User: The target is a putative 4-hydroxy-4-methyl-2-oxoglutarate aldolase from Alphaproteobacteria.

Target sequence: MNDLTARLAGCYAAIIHDVMRAEGFRNFLLPSSIRLVEPKTRLAGPVWTVEGHVDESADAHETLLEWTGVLSRAKPGHITVCQPHTHDIALMGELSSETLKLRGVLGYVVDGPARDVQQTMEQGFPLACTHFTPKDIVGRWLPHAFGEPIHIGDVRISSGDYLLADMDGICILPKDHAADIVLAAETAVGTENKVRTSILEGMDPQEAYRRYGKF

Starting minibinder: SKAKREIEKLDKKHHQELYNIRAAARARGEDDKGPEGRERLLRVNKKAARRHARKVQKVLDAQ

Predicted complex (target, then binder):
């Protein structure tokens, strides 16, 4: 079991953001249009990237053969993150999400829409996307790269980076710094809990801030 | 923004390059739909994707 994934799952996006900001990281929040479809879900883990493009010269067989290749290449124990370079067609649906779940993929994040979202929520498979459409990829889209760096908004994402998503948003933690970021976040959560206890016991909020350096 | 427009231009050029790679393989008579042909395309696409990612990062770094 990768202990870092479990530790990251114990954090939340706001604390990861605050730690990364304080440590001088830039460009680590995915665009706010990309949201978990089940807002009370938390998704944490290492990233596996997929990139594709619109290609309307592809026929139905080629499209579906290549799409199933996305599913076959997905990395167990990882979150699949897709840059499709289009917001017009769904890059996830019910059978595909079930397939990823059965193959041990932790969740799916895409800079684009999905379909069959109710069914995916009922599966319990974490899904983040920009919006919903029934429009499929057949004859319209091909993947071109797997495991290579991608950009979503101003965020560079490399396979092996870590991702934490909750209701507030989605943070990308560079792999070379993820352990240090998580440790700092765990410490900050611990301090926050002490602040909470002090407030519950009646401490003045400015006094709590002065004492702990955090609120 | 200027950076967003520049990245969109880079994306368009990159997608055209990917189409050209596939079209050239077909013009040479290569089977780009069988398993071996698909893996050859992915290796070429991998190099193009790395170049593209570097270009996009340069634009972001300059803002």
């Amino acid at each position: 079991m990768n202990d870092l994934t479990a530790r990251l799952a114990g954090c939340y996006a706001a604390i990861i953001h605050d730690v990364m900001r304080a440590e001088g990281f830039r460009n680590f929040l995915l665009p706010s249009s990309i949201r978990l479809v089940e807002p009370k879900t938390r998704l944490a883990g290492p990233v596996w990237t997929v990139e594709g493009h619109v290609d309307e010269s592809a026929d139905a067989h080629e499209t579906l053969l290549e799409w199933t290749g996305v599913l076959s290449r997905a990395k167990p124990g990882h979150i699949t993150v897709c840059q499709p370079h289009t917001h017009d067609i769904a890059l996830m649906g019910e059978l595909s999400s079930e397939t990823l779940k059965l193959r041990g993929v932790l969740g799916y994040v895409v800079d684009g829409p999905a379909r069959d979202v109710q069914q995916t929520m009922e599966q319990g498979f974490p899904l983040a996307c920009t919006h919903f459409t029934p429009k499929d990829i057949v004859g319209r889209w091909l993947p071109h790269a797997f495991g290579e760096p991608i950009h979503i908004g101003d965020v560079r994402i490399s396979s092996g980076d870590y991702l934490l998503a909750d209701m507030d948003g989605i943070c990308i933690l560079p792999k070379d710094h993820a352990a240090d970021i998580v440790l700092a976040a765990e410490t900050a959560v611990g301090t926050e809990n002490k602040v909470r206890t002090s407030i519950l016991e009646g401490m003045d909020p400015q006094e709590a801030y002065r004492r702990y350096g955090k609120f | 923004s200027k950076a967003k427009r520049e990245i969109e231009k880079l994306d368009k050029k990159h997608h055209q390059e990917l189409y050209n790679i596939r079209a050239a393989a077909r013009a040479r008579g290569e089977d780009d739909k069988g398993p071996e042909g698909r893996e050859r395309l992915l290796r070429v696409n991998k190099k193009a994707a790395r170049r593209h990612a570097r270009k996009v990062q340069k634009v972001l770094d300059a803002q």

Reply: All structures and binding effects discussed here are predicted by computer, not measured.

User: With that minibinder as the template, what does V56A do? V56, in its second helix, rests against the target's H151.

Reply: Predicted affinity falls sharply. A56 still meets H151, while binder Q57 gains contact with target R156 and binder L60 with H151. Alanine probably fills the space less well than valine, and the added contacts do not compensate.

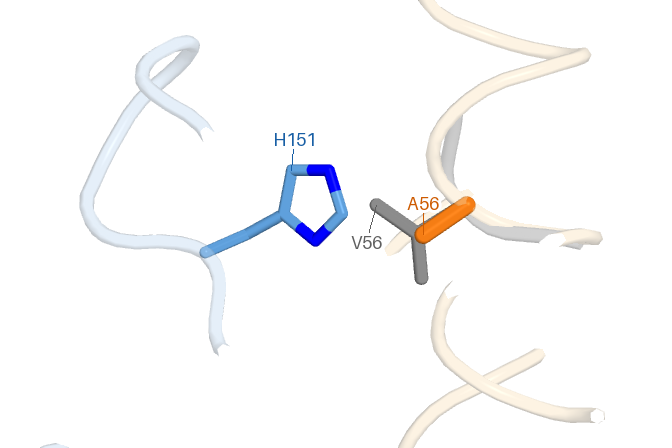
V56A beside target H151, with the old side chain in gray, the new one in orange and the target's residue in blue. The close-ups each come from a single predicted structure, whose polar contacts are dashed; a bond that most other predictions lack is treated as absent in the text.

User: K33, in the loop between the binder's helices, lies against target E62. What about K33E?

Reply: The swap is predicted to be harmless but no improvement, so the template stays. E33 touches target L65 instead, which suggests the loop can accommodate a reversed charge by finding another neighbor.

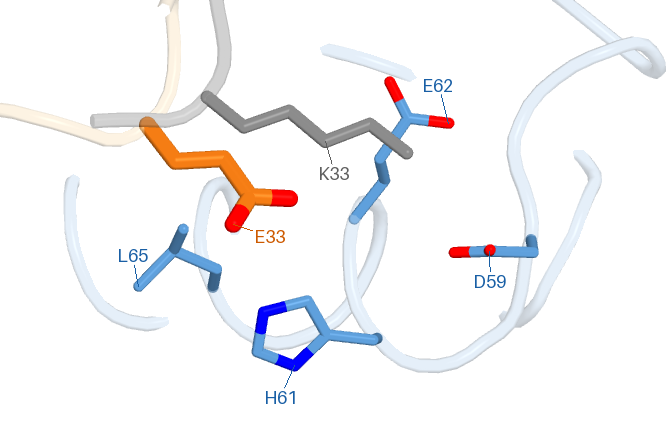
K33E with target D59, H61, E62 and L65.

User: And A53L? This second-helix alanine only grazes the target's P149, H151 and R156.

Reply: Predicted affinity drops steeply, and the mutant cannot be placed reliably on the target. Light contact need not mean spare room: the helix may sit too close here to admit a leucine.

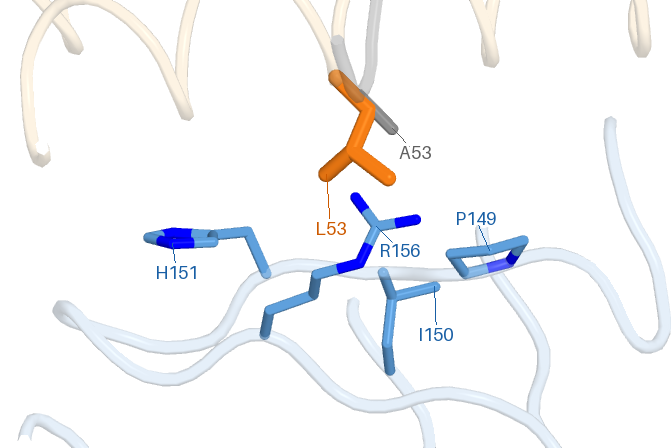
A53L among target P149, I150, H151 and R156.

User: Binder N45, in the same helix, packs against target H144 and hydrogen-bonds to its backbone. How does N45I fare?

Reply: It is predicted to be very harmful, and no dependable bound structure emerges. Isoleucine replaces a polar amide with a branched hydrocarbon, probably a poor match for the polar backbone and ring of H144.

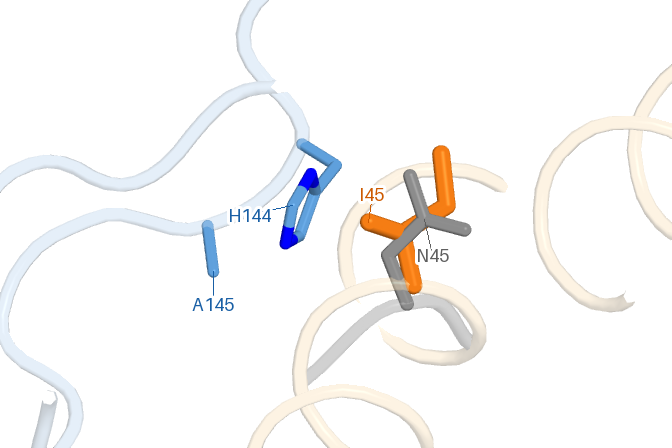
N45I laid onto the template's pose, near target H144 and A145.

User: The second helix's R38 packs and forms a salt bridge with target E66, and hydrogen-bonds to the backbone of target P143. What happens with R38K?

Reply: Predicted affinity holds about level, and the template keeps R38. K38 retains only the salt bridge to E66, so that charge pair may matter more than the packing or the backbone bond.

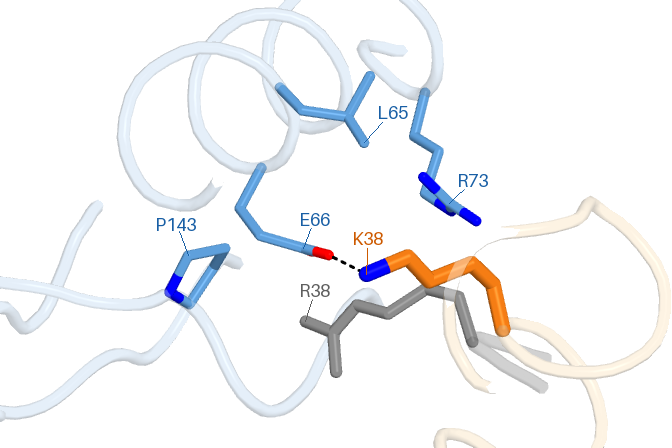
R38K with target L65, E66, R73 and P143.

User: In the binder's first helix, R26 forms a salt bridge with target E62. What does R26P do?

Reply: It is predicted to be neutral and is not carried forward. P26 makes no lasting target contact, while binder R22 gains a hydrogen bond to target S57. The lost bridge appears dispensable. Proline often disrupts helices, but may be tolerated this near the loop.

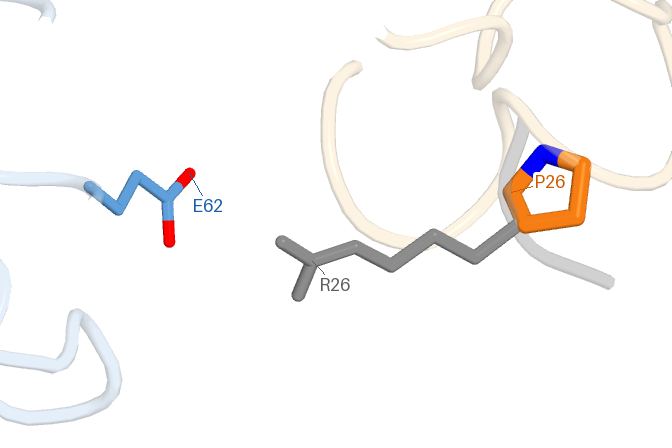
R26P beside target E62.

User: How about R50K? R50, in the second helix, lies along target E148 and forms a salt bridge with it.

Reply: There is a large fall in predicted affinity. K50 still touches E148, but the salt bridge is gone. Positive charge alone seems insufficient; the pairing probably needs arginine's longer reach and broad guanidinium group.

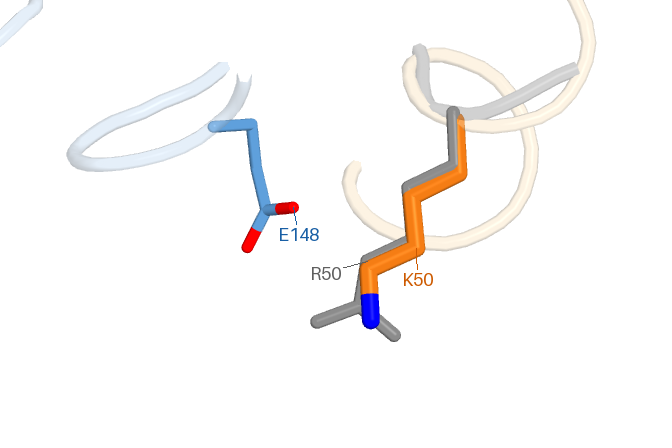
R50K beside target E148.

User: Back at binder R38, which contacts target E66 and P143, what about R38F?

Reply: This mutant is predicted to bind far more weakly, and its position on the target is uncertain. Phenylalanine cannot pair with E66 as arginine and lysine both do, and its rigid ring may also fit badly.

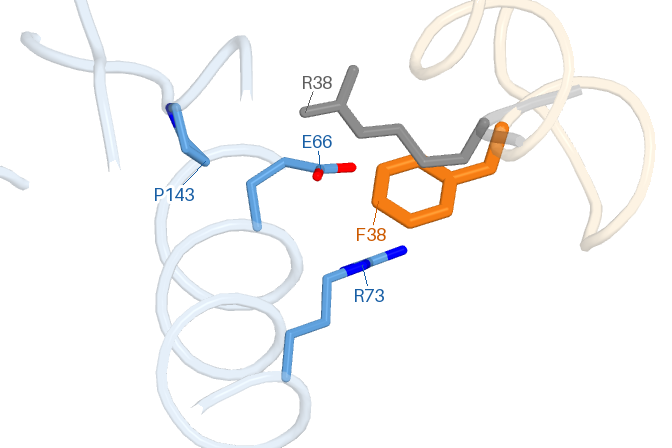
R38F laid onto the template's pose, with target E66, R73 and P143.

User: R22, in the first helix, forms salt bridges with target D55 and E62 and leans on target L142. What comes of R22N?

Reply: Predicted affinity falls a long way, with no trustworthy arrangement of the complex. Asparagine is short and uncharged, so it probably cannot replace an arginine that ties the two acidic side chains together.

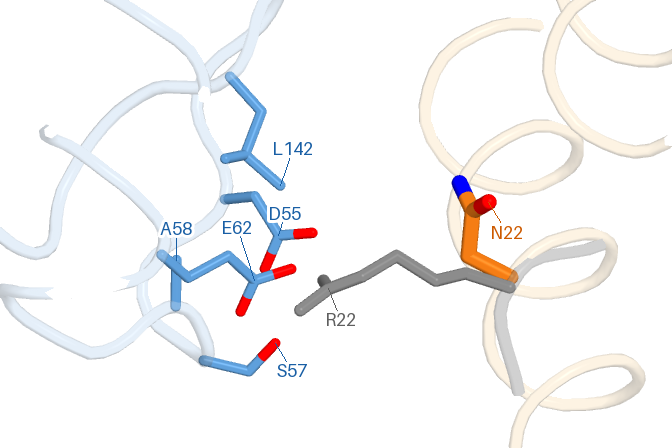
R22N laid onto the template's pose, with target D55, S57, A58, E62 and L142.

User: What does R26D do at the binder arginine whose only partner is target E62?

Reply: The swap is predicted to be strongly harmful, and the binder finds no reliable placement. Since proline gives up the same bridge without cost, the likely trouble is aspartate itself, whose negative charge would repel E62.

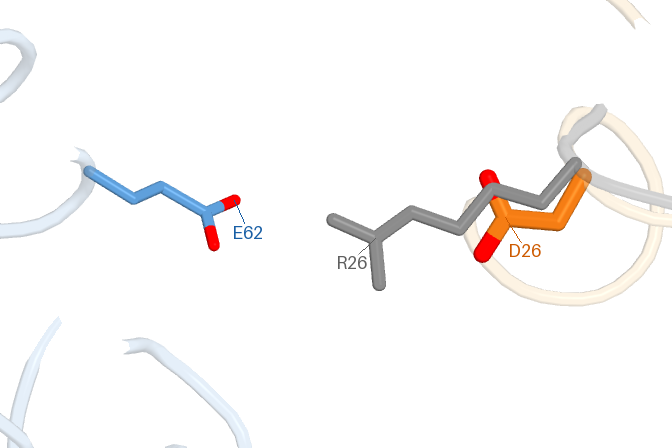
R26D laid onto the template's pose, near target E62.

User: And V56T, where the binder's valine meets target H151?

Reply: Predicted affinity is much lower, and the complex is too uncertain to read contacts from. Threonine has nearly valine's shape but trades a methyl for a hydroxyl, suggesting that this spot needs a nonpolar surface.

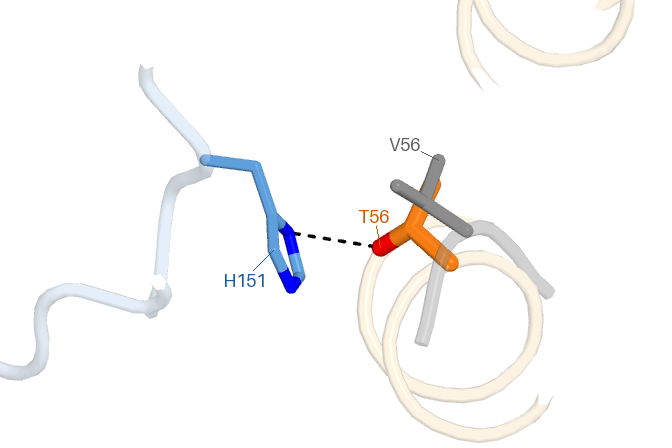
V56T beside target H151.

User: The binder's loop residue D32 has no consistent contact with the target. What about D32L?

Reply: Predicted affinity rises, and this mutant becomes the template. L32 only brushes target E66, but binder K33 now packs against target H61, and binder R38 against target L65. Removing a negative charge near the target's acidic helix may let the loop settle better. Leucine's own contact is too slight to explain the gain.

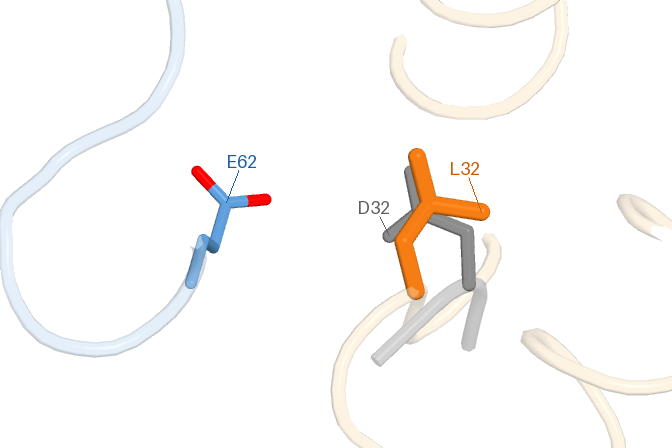
D32L with target E62.

User: On the D32L template, V56 still sits against target H151. How does V56I compare?

Reply: Predicted affinity falls, so valine stays. I56 keeps the H151 contact, and the contacts alone do not explain the loss. Together with alanine and threonine, it suggests a site sensitive to both size and polarity.

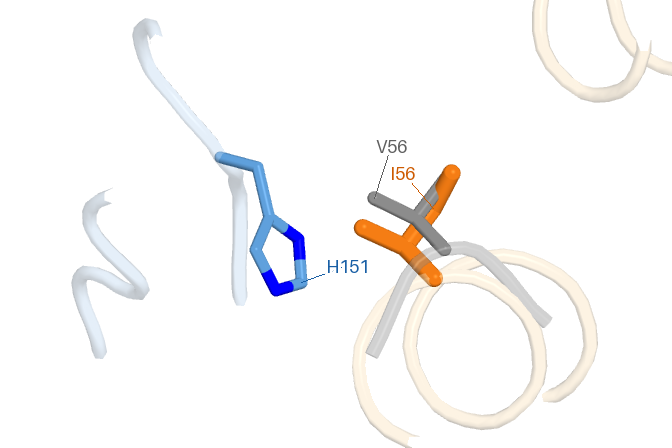
V56I beside target H151.

User: In this template, binder N45 touches target H144 without the backbone hydrogen bond. What does N45R do?

Reply: It is predicted to be very harmful. R45 still touches H144, binder R22 gains a hydrogen bond to target S57, and binder L60 reaches target H151, so the contacts show no clear cause. With isoleucine also disfavored, a compact polar side chain may simply fit best.

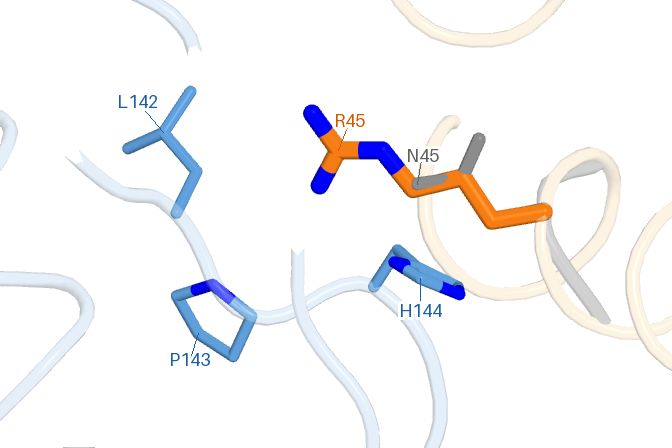
N45R with target L142, P143 and H144.

User: What about R50Y, at the binder arginine that packs and pairs with target E148?

Reply: Predicted affinity drops heavily. Y50 merely skims target E148 and P149, and a salt bridge gained between binder E39 and target R73 does not make up the difference. As with lysine, losing the bridge to E148 is the likely cost.

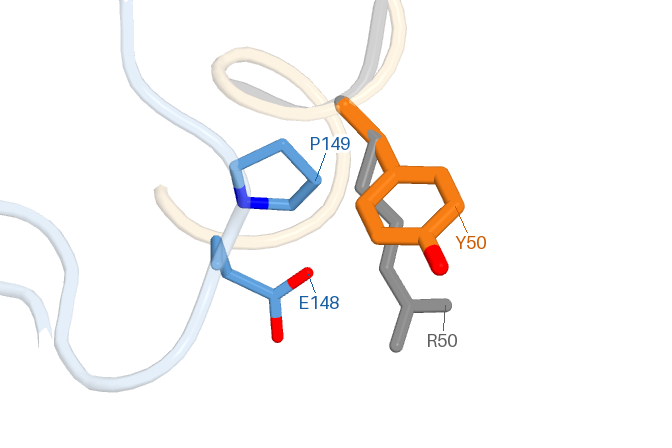
R50Y with target E148 and P149.

User: K46, a helical turn from R50 in the binder, also packs and forms a salt bridge with target E148. What happens with K46Q?

Reply: The swap is predicted to be helpful and joins D32L in the template. Q46 lies against target A145 and E148 and hydrogen-bonds to the backbone of target F146. Elsewhere, binder Y19 meets target D55 and binder R22 bonds to target S57, while binder R26 loses its bridge to target E62. With R50 already pairing with E148, a backbone hydrogen bond may be worth more here than another positive charge.

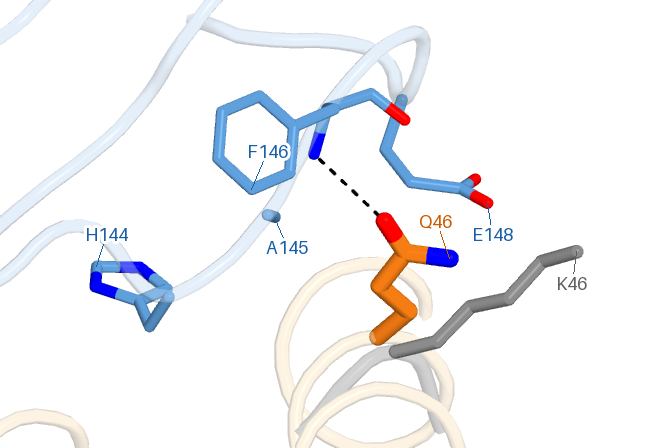
K46Q with target H144, A145, F146 and E148.

User: Which design comes out best, and what does this target want from a binder?

Reply: D32L+K46Q ranks highest, with predicted affinity far above the starting design's and a confidently modelled interface.

Its sequence: SKAKREIEKLDKKHHQELYNIRAAARARGEDLKGPEGRERLLRVNQKAARRHARKVQKVLDAQ

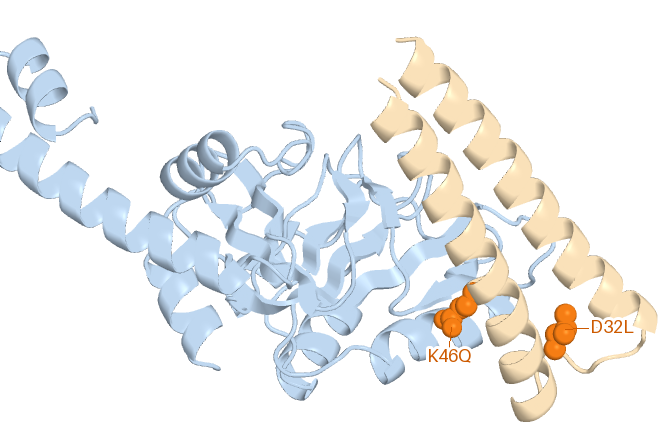
The whole complex, with the target in pale blue, the binder in pale orange and the D32L+K46Q side chains as orange spheres.

The predictions favor well-placed positive charges facing the target's acidic residues. Binder R22 spans target D55 and E62. Binder R50 pairs with target E148, where neither lysine nor tyrosine substitutes. Binder position 38 faces target E66 and accepts arginine or lysine, but not phenylalanine. Not every salt bridge counts equally, since those from binder positions 26 and 46 can go.

Along the target's strand from H144 to F146, the predictions favor neutral amides, the binder's N45 and Q46. Near target P149 and H151, they favor small nonpolar side chains, the binder's A53 and V56. Binder H15, L18, Y19, L42, Q57 and L60 also line the interface, though no swap tests them. In the binder's loop, leucine is preferred to aspartate at 32, while 33 tolerates a charge reversal.

The binder changes predicted to be worth avoiding are an acid at 26, a short neutral residue at 22, extra bulk at 45 or 53, and a smaller, larger or more polar replacement for V56.